Engineer: The target is a DUF5615 domain-containing protein from Halobacteriales: MKLLCDEHVPPAVANALRGEGIDAASLSEELGSGTKDTDLLDYAAKREYIILTNDTDFVGETGHAGILYYDDQQVSPRELAGAIRNVDDRLPDEELVDRTLFVPDGWV

The starting antibody Fv, numbered sequentially along its heavy (H:) and light (L:) chains: VH: EVQLQQSGPELVKPGASVKISCKASGYTFTRSFLHWVKQSHGKSLEWVGYTVLGIDKTGYNQKFKSKATLTLDNSSRTAYMELRSLTSEDSAVYYCVRTPQGAIYDEFGYWGQGTTLTVSS VL: DIKMTQSPSSMYASLGERVTITCKASQGIRKFLSWFQQKPGKSPKTLIYRASNLADGVPSRFSGSGSGQDYSLTISSLEYEDMGIYYCLQDAKDPLTFGAGTKLELK

Here is the predicted structure of the unmutated complex.
Amino acid sequence: MKLLCDEHVPPAVANALRGEGIDAASLSEELGSGTKDTDLLDYAAKREYIILTNDTDFVGETGHAGILYYDDQQVSPRELAGAIRNVDDRLPDEELVDRTLFVPDGWV
Amino acid sequence: EVQLQQSGPELVKPGASVKISCKASGYTFTRSFLHWVKQSHGKSLEWVGYTVLGIDKTGYNQKFKSKATLTLDNSSRTAYMELRSLTSEDSAVYYCVRTPQGAIYDEFGYWGQGTTLTVSS
Amino acid sequence: DIKMTQSPSSMYASLGERVTITCKASQGIRKFLSWFQQKPGKSPKTLIYRASNLADGVPSRFSGSGSGQDYSLTISSLEYEDMGIYYCLQDAKDPLTFGAGTKLELK
Repeated sequence: MKLLCDEHVPPAVANALRGEGIDAASLSEELGSGTKDTDLLDYAAKREYIILTNDTDFVGETGHAGILYYDDQQVSPRELAGAIRNVDDRLPDEELVDRTLFVPDGWV
Repeated sequence: EVQLQQSGPELVKPGASVKISCKASGYTFTRSFLHWVKQSHGKSLEWVGYTVLGIDKTGYNQKFKSKATLTLDNSSRTAYMELRSLTSEDSAVYYCVRTPQGAIYDEFGYWGQGTTLTVSS
Repeated sequence: DIKMTQSPSSMYASLGERVTITCKASQGIRKFLSWFQQKPGKSPKTLIYRASNLADGVPSRFSGSGSGQDYSLTISSLEYEDMGIYYCLQDAKDPLTFGAGTKLELK
């Protein structure tokens, strides 16, 4: 899977994802800071990036290759990356299109 | 095991409002979509909208946005649907529906028992 | 809105018969289709999700198939307990939309 981490995803999470062998890109590295949500959705959709975010505004939205939503208050980078590894192992990317999945939740 | 317990049947007059509740219970409470569905007089089902258990997010079928208000009390695990300016066309059975616990999709796996609403003069 | 056209509206079938119910979407729905069974006075019960996946606790005589706009539910050998009304649902695009139902009655 190809992940686009939004600007609020800690670098430690992106590093843990890469340690699990997941292609993780940072929004700030791709587009710079201050990118609007609509521009993020358009950019990700065109490149088939699944978006990793803690922003509730993305939950339940469509027109994307997939949303992975996390709550940043209680999740370790290692636990989150492991859960996302499990998603990638169990689901083809096409099953994530227009879907919101909650992580780590039931993916541990 | 997840269970959805809805409030009892309602008999109301046209022009009134009603608030239907749906309480979620189970061993583990994970974040999931909770949908509301209208079934008119043993006929086709219509999707009203959703709330997300565990976060403050709601979405509506535009057809119902002027009729229904969907809310959630996370502390009591109770979703609410308020229907306003009632007419006889609002007479139906209303269901709440939740995805299975630990499910990887938004499947419609757990249905409440339904709440019968009768709008009669 | 995606219109779901379900056929037939009702049918009679004998025990042990193979039964097929169809659902046609007005545009492609990428297998985001579910099937439900509703018995009189009861809530709907999910049979199939994502066009072909059998829900937990559903007998293996039920199967789903299809892609694009055309989907079907098959009961390989009808049993008494299978009588009721069957609905399809698409969840590919908001608003979510249901078929009008198929009433299945025993001969």

Analyst: All structures and effects on binding here are computed predictions, not measurements.

Engineer: Evaluate the effect of H:Y50L+H:Y105H on affinity.

Analyst: Predicted affinity drops sharply. In the parent sequence, H:Y50 in CDR-H2 grazes the target's V59 and G60, and H:Y105 in CDR-H3 rests against its L91. The variant cannot be placed reliably on the target. Smaller side chains may fill these spaces less well, but I can't tell which edit matters.

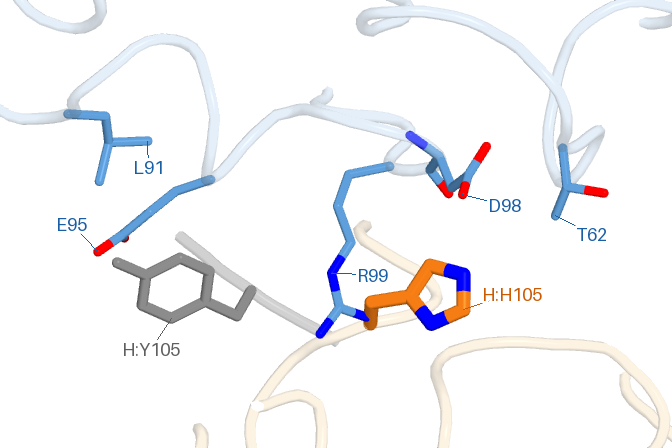
H:Y105H overlaid on the parent's pose near target L91, E95 and R99, with the old side chain gray, the new one orange and target residues blue. The close-ups each come from a single predicted structure, whose polar contacts are dashed; the description keeps to bonds found in a majority of the models.

Engineer: Tighter or looser binding after L:F32E+L:R50Y?

Analyst: Neither, by the prediction. In CDR-L1, L:E32 replaces the ring's contact with target R99 by a salt bridge, but L:D91 loses its own bridge to that arginine. In CDR-L2, L:Y50 lies against target E95 as the arginine does, and H:Y50 gains a hydrogen bond to the V59 backbone. The trades may cancel, and the parent sequence stays.

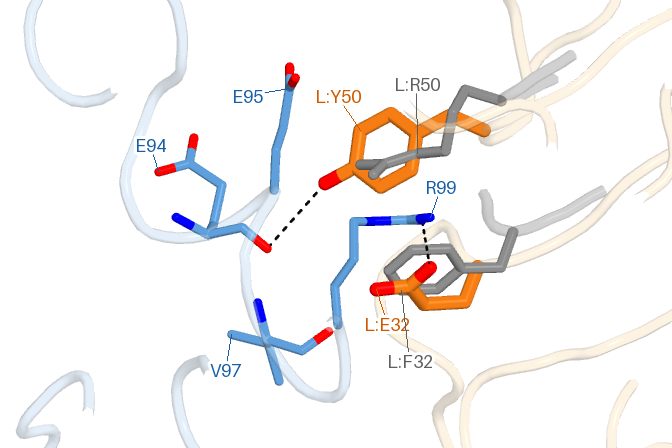
L:F32E+L:R50Y beside target E94, E95, V97 and R99.

Engineer: Is L:R30L+L:R50F stronger or weaker?

Analyst: Much weaker in the model. L:R30 in CDR-L1 touches target V97 and forms a salt bridge with D98, while L:R50 meets E95. The variant has no trustworthy placement. Two purely hydrophobic side chains plausibly make poor partners for this acidic patch.

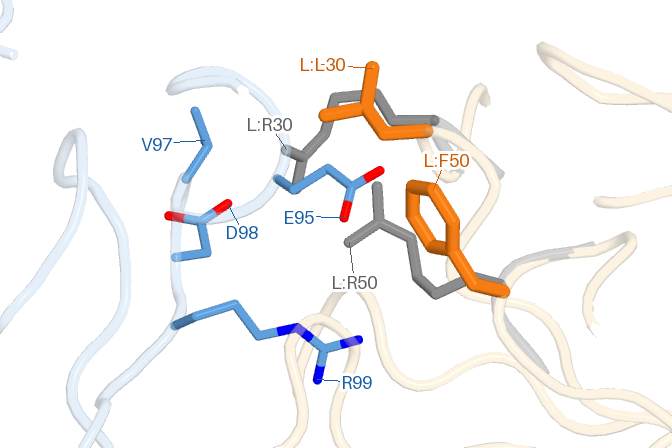
L:R30L+L:R50F overlaid on the parent's pose near target E95, V97 and D98.

Engineer: What does H:T30F+H:I104P do to affinity?

Analyst: Predicted affinity increases. In CDR-H1, H:T30 only brushes target D105, whereas phenylalanine covers both D105 and G106, and the backbone of neighboring H:R31 gains a hydrogen bond to D105. Position H:104 in CDR-H3 makes no lasting contact before or after, though proline might stiffen the loop. Either edit could contribute, and both enter the parent sequence.

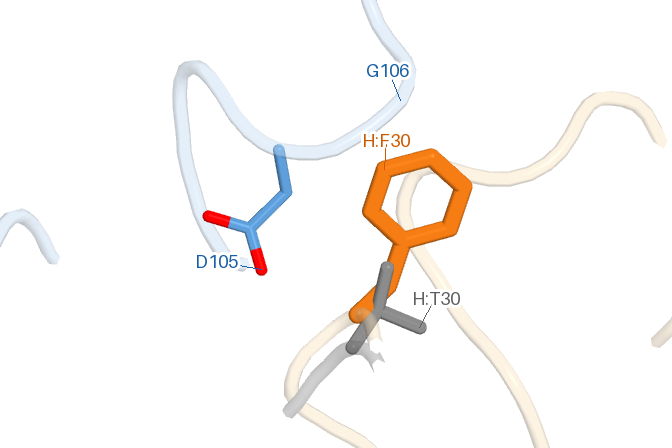
H:T30F beside target D105 and G106.

Engineer: Tighter or looser with H:S32D+L:D91E?

Analyst: Far looser, as computed. L:D91 in CDR-L3 holds target R99 through a salt bridge and a backbone hydrogen bond, and the longer glutamate keeps neither. H:32 skims target F102 either way, but adjacent H:R31 loses its contact with Y69 and its backbone-mediated bonds to V103 and D105. The added charge may disturb CDR-H1, although the two edits can't be separated.

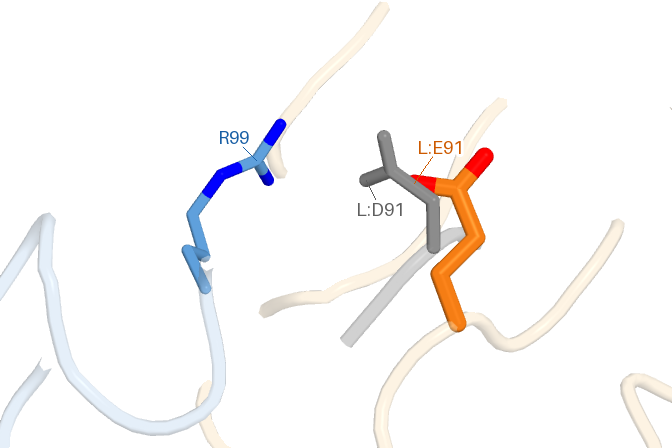
L:D91E with target R99.

Engineer: Pick the word for L:R30M+L:R50K: stronger or weaker?

Analyst: Weaker, by a wide predicted margin. In the current parent sequence, L:R30 bridges to target D98 and touches V97, and L:R50 bridges to E95. Methionine and lysine make only glancing contact with D98 and E95 respectively. Lysine keeps the charge but is shorter than arginine, so charge alone may not secure that pairing.

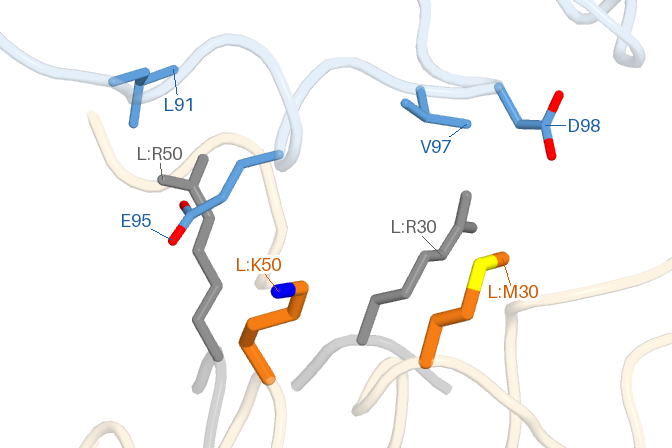
L:R30M+L:R50K near target E95, V97 and D98.

Engineer: Evaluate H:K57Y+H:G102F.

Analyst: Affinity is expected to fall steeply. H:K57 in CDR-H2 lies along target V59, hydrogen-bonds to its backbone and forms a salt bridge with E61. H:G102 in CDR-H3 sits just within reach of target G106 and W107. The variant's position is uncertain. Tyrosine cannot supply the salt bridge, and a ring in place of glycine may crowd the loop.

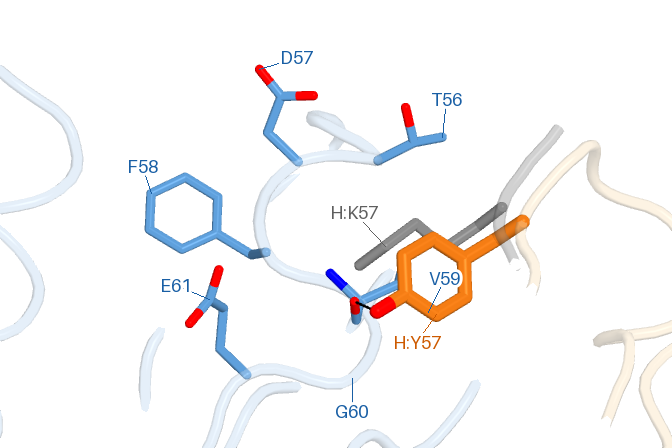
H:K57Y beside target V59, G60 and E61.

Engineer: Tighter or looser after H:F30T+L:F32Y?

Analyst: Neither, really, in the prediction. H:T30 keeps contact with target D105 but gives up G106. L:F32 lies against target E95 and R99; tyrosine retains R99 and adds hydrogen bonds to the backbones of E95 and V97. H:P104 also reaches target L91. A heavy-chain loss may offset a light-chain gain, and neither edit is kept at this step.

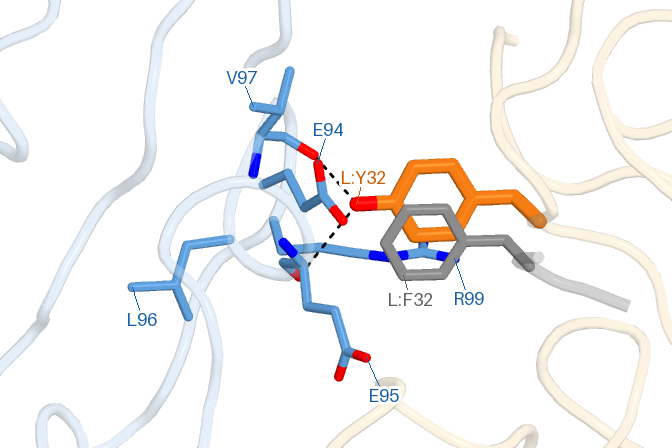
L:F32Y with target E95, V97 and R99.

Engineer: Stronger or weaker for H:F33G+L:F32L?

Analyst: Much weaker, according to the model. H:F33 in CDR-H1 spans target V59 and G60 in a loop and T100 and F102 in a strand. L:F32 lies against E95 and R99. No dependable complex emerges for the variant. Glycine probably leaves a cavity, while leucine removes the other ring's flat face.

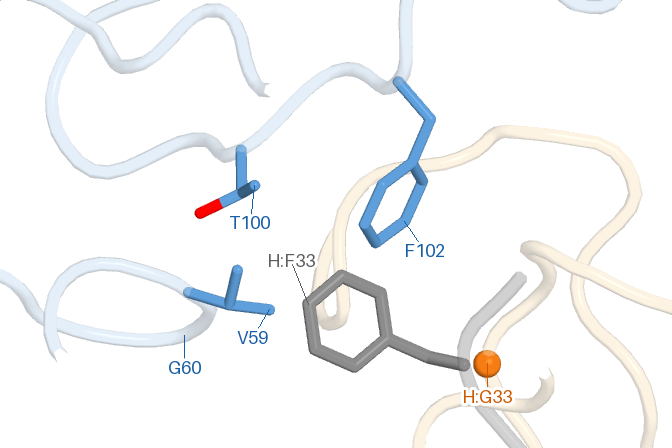
H:F33G overlaid on the parent's pose with target V59, G60, T100 and F102.

Engineer: How does L:F32Y+L:A92P affect affinity?

Analyst: Computed affinity rises. L:Y32 keeps the ring's contact with target R99, adds one with V97 and hydrogen-bonds to the backbones of E94, E95 and V97. Its hydroxyl seems well suited to the end of that target helix. In CDR-L3, L:A92 grazes target D98, and proline grazes T62 too. H:Y50 gains a bond to the V59 backbone, while L:D91 loses its backbone bond to R99. Both edits carry forward, with the credit unresolved.

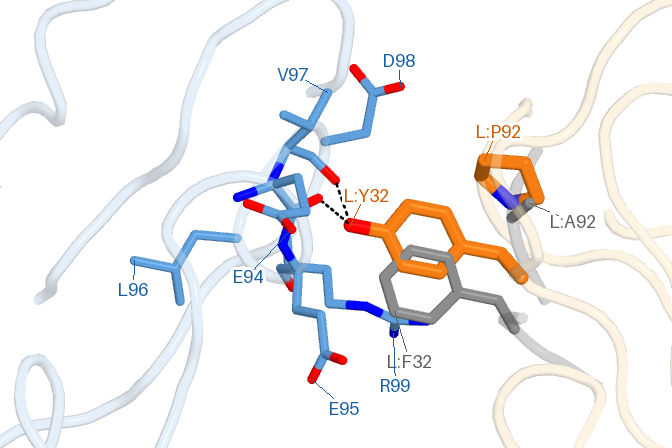
L:F32Y+L:A92P beside target E94, E95, V97, D98 and R99.

Engineer: Tighter or looser with H:R31G+L:Y32R?

Analyst: Predicted to be far looser. H:R31 lies against target Y69 and F102, hydrogen-bonds to the V103 backbone, and holds D105 by a salt bridge and a backbone bond. Glycine leaves only a faint touch on F102. L:R32 gains a bridge to target D98 but loses the tyrosine's contacts. H:F30 also leaves D105 and G106, and H:Y50 loses its V59 bond. The new bridge and a new bond from H:K57 to the target's D57 backbone apparently can't compensate.

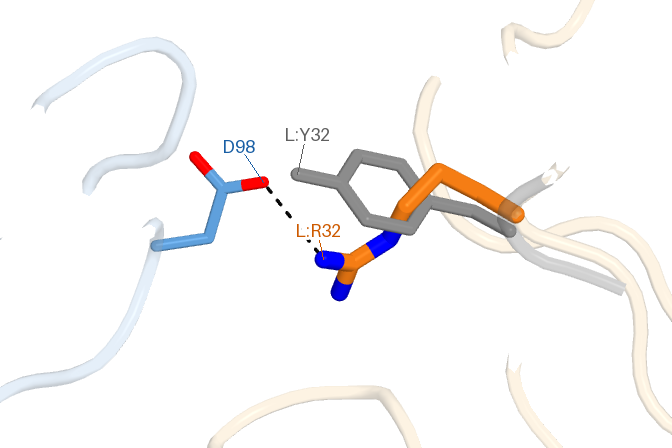
L:Y32R and target D98, with the parent overlaid on the variant's pose.

Engineer: Which word fits H:R31D+H:Q101S, stronger or weaker?

Analyst: Weaker, with a large predicted loss. H:Q101 in CDR-H3 only skirts target T100, L101, F102 and W107, while H:R31 has that whole network around D105. The variant isn't placed with any certainty. Aspartate lacks arginine's reach and would likely repel D105, though the serine may also contribute.

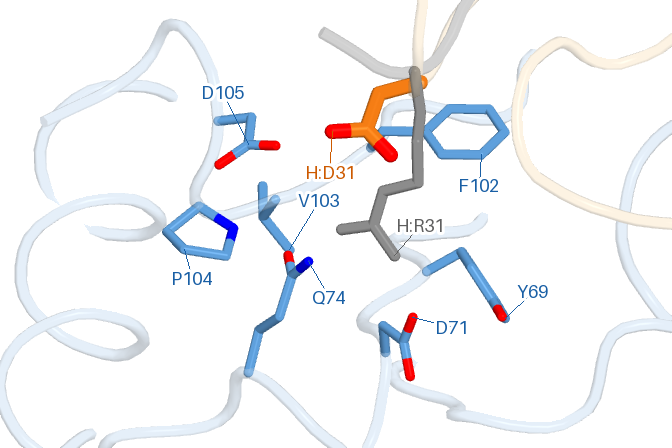
H:R31D near target Y69, F102, V103 and D105.

Engineer: Evaluate the effect of H:F33D+H:Y105E.

Analyst: Modelled affinity decreases greatly. H:Y105 has no persistent target contact in this parent sequence, but H:F33 still spans V59, G60, T100 and F102. The variant finds no convincing fit. Burying a carboxylate in that largely nonpolar site is probably costly, and two added negative charges may suit this acidic target poorly.

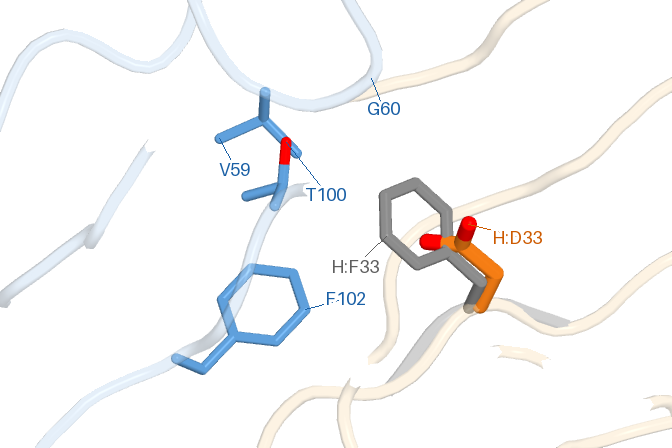
H:F33D overlaid on the parent's pose with target V59, G60, T100 and F102.

Engineer: Tighter or looser after H:I55V+L:R30N?

Analyst: Tighter, the model predicts. In CDR-H2, H:V55 keeps isoleucine's contacts with target T56 and Y69 but drops V59. L:R30 by now only leans on target V97, without its D98 bridge, and asparagine instead hydrogen-bonds to the E94 backbone. That suggests a polar group can serve here without a charge, although neither edit appears alone. Both join the parent sequence.

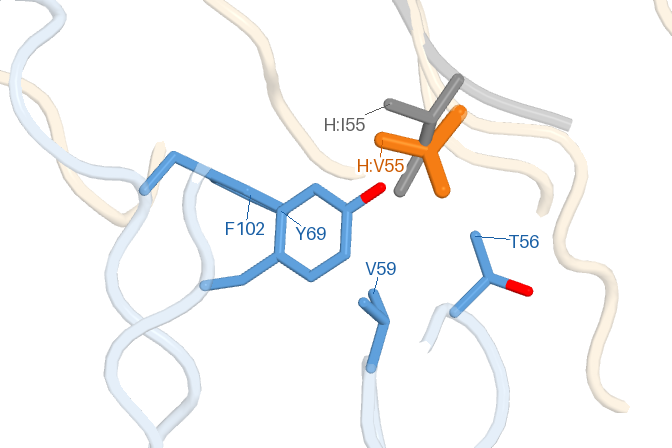
H:I55V beside target T56, V59 and Y69.

Engineer: Stronger or weaker with H:F33L+L:P92N?

Analyst: Much weaker, as predicted from the model. L:P92 now sits against target T62 and D98, and H:F33 fills its usual site. The variant's binding position is unresolved. Leucine is hydrophobic but may not match the ring's breadth, and losing proline may loosen CDR-L3.

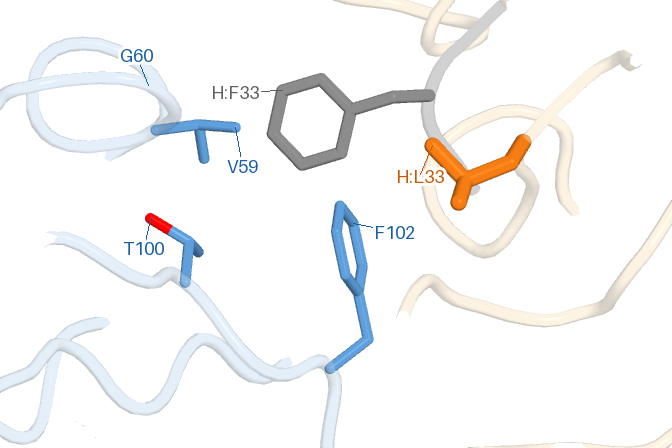
H:F33L overlaid on the parent's pose with target V59, G60, T100 and F102.

Engineer: Which design comes out best overall?

Analyst: The one carrying H:T30F+H:I55V+H:I104P+L:R30N+L:F32Y+L:A92P. It has a confidently modelled interface and is predicted to bind far better than the starting antibody.

Its sequence: VH: EVQLQQSGPELVKPGASVKISCKASGYTFFRSFLHWVKQSHGKSLEWVGYTVLGVDKTGYNQKFKSKATLTLDNSSRTAYMELRSLTSEDSAVYYCVRTPQGAPYDEFGYWGQGTTLTVSS VL: DIKMTQSPSSMYASLGERVTITCKASQGINKYLSWFQQKPGKSPKTLIYRASNLADGVPSRFSGSGSGQDYSLTISSLEYEDMGIYYCLQDPKDPLTFGAGTKLELK

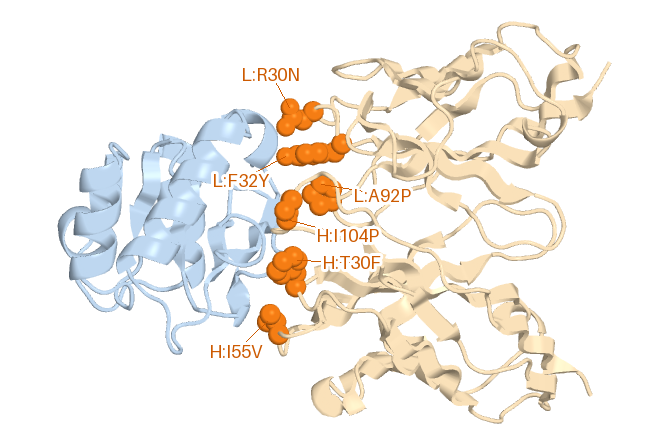
The final complex, with the target pale blue, the binder pale orange and side chains that differ from the start as orange spheres.

Engineer: What does this target want from a binder?

Analyst: On the heavy chain, the predictions favor an aromatic ring at H:33 over target V59, G60, T100 and F102, arginine at H:31 for D105 and the V103 backbone, and lysine at H:57 for E61 and the V59 backbone. Around them, H:F30 covers D105 and G106, H:V52 meets F102, H:V55 meets T56 and Y69, and H:Y50 bonds to the V59 backbone.

On the light chain, they favor hydrogen bonding to the target's backbone from E94 to V97, supplied by L:N30 and L:Y32. L:R50 and L:K93 pair with the acidic E95 and D98, and L:P92 fits against T62 and D98.

The predictions argue against shrinking or charging H:33, removing the positive charge at H:31 or H:57, lengthening L:D91, and putting hydrophobic residues at L:30. Every step changes two positions, so each of these preferences is an inference from paired edits.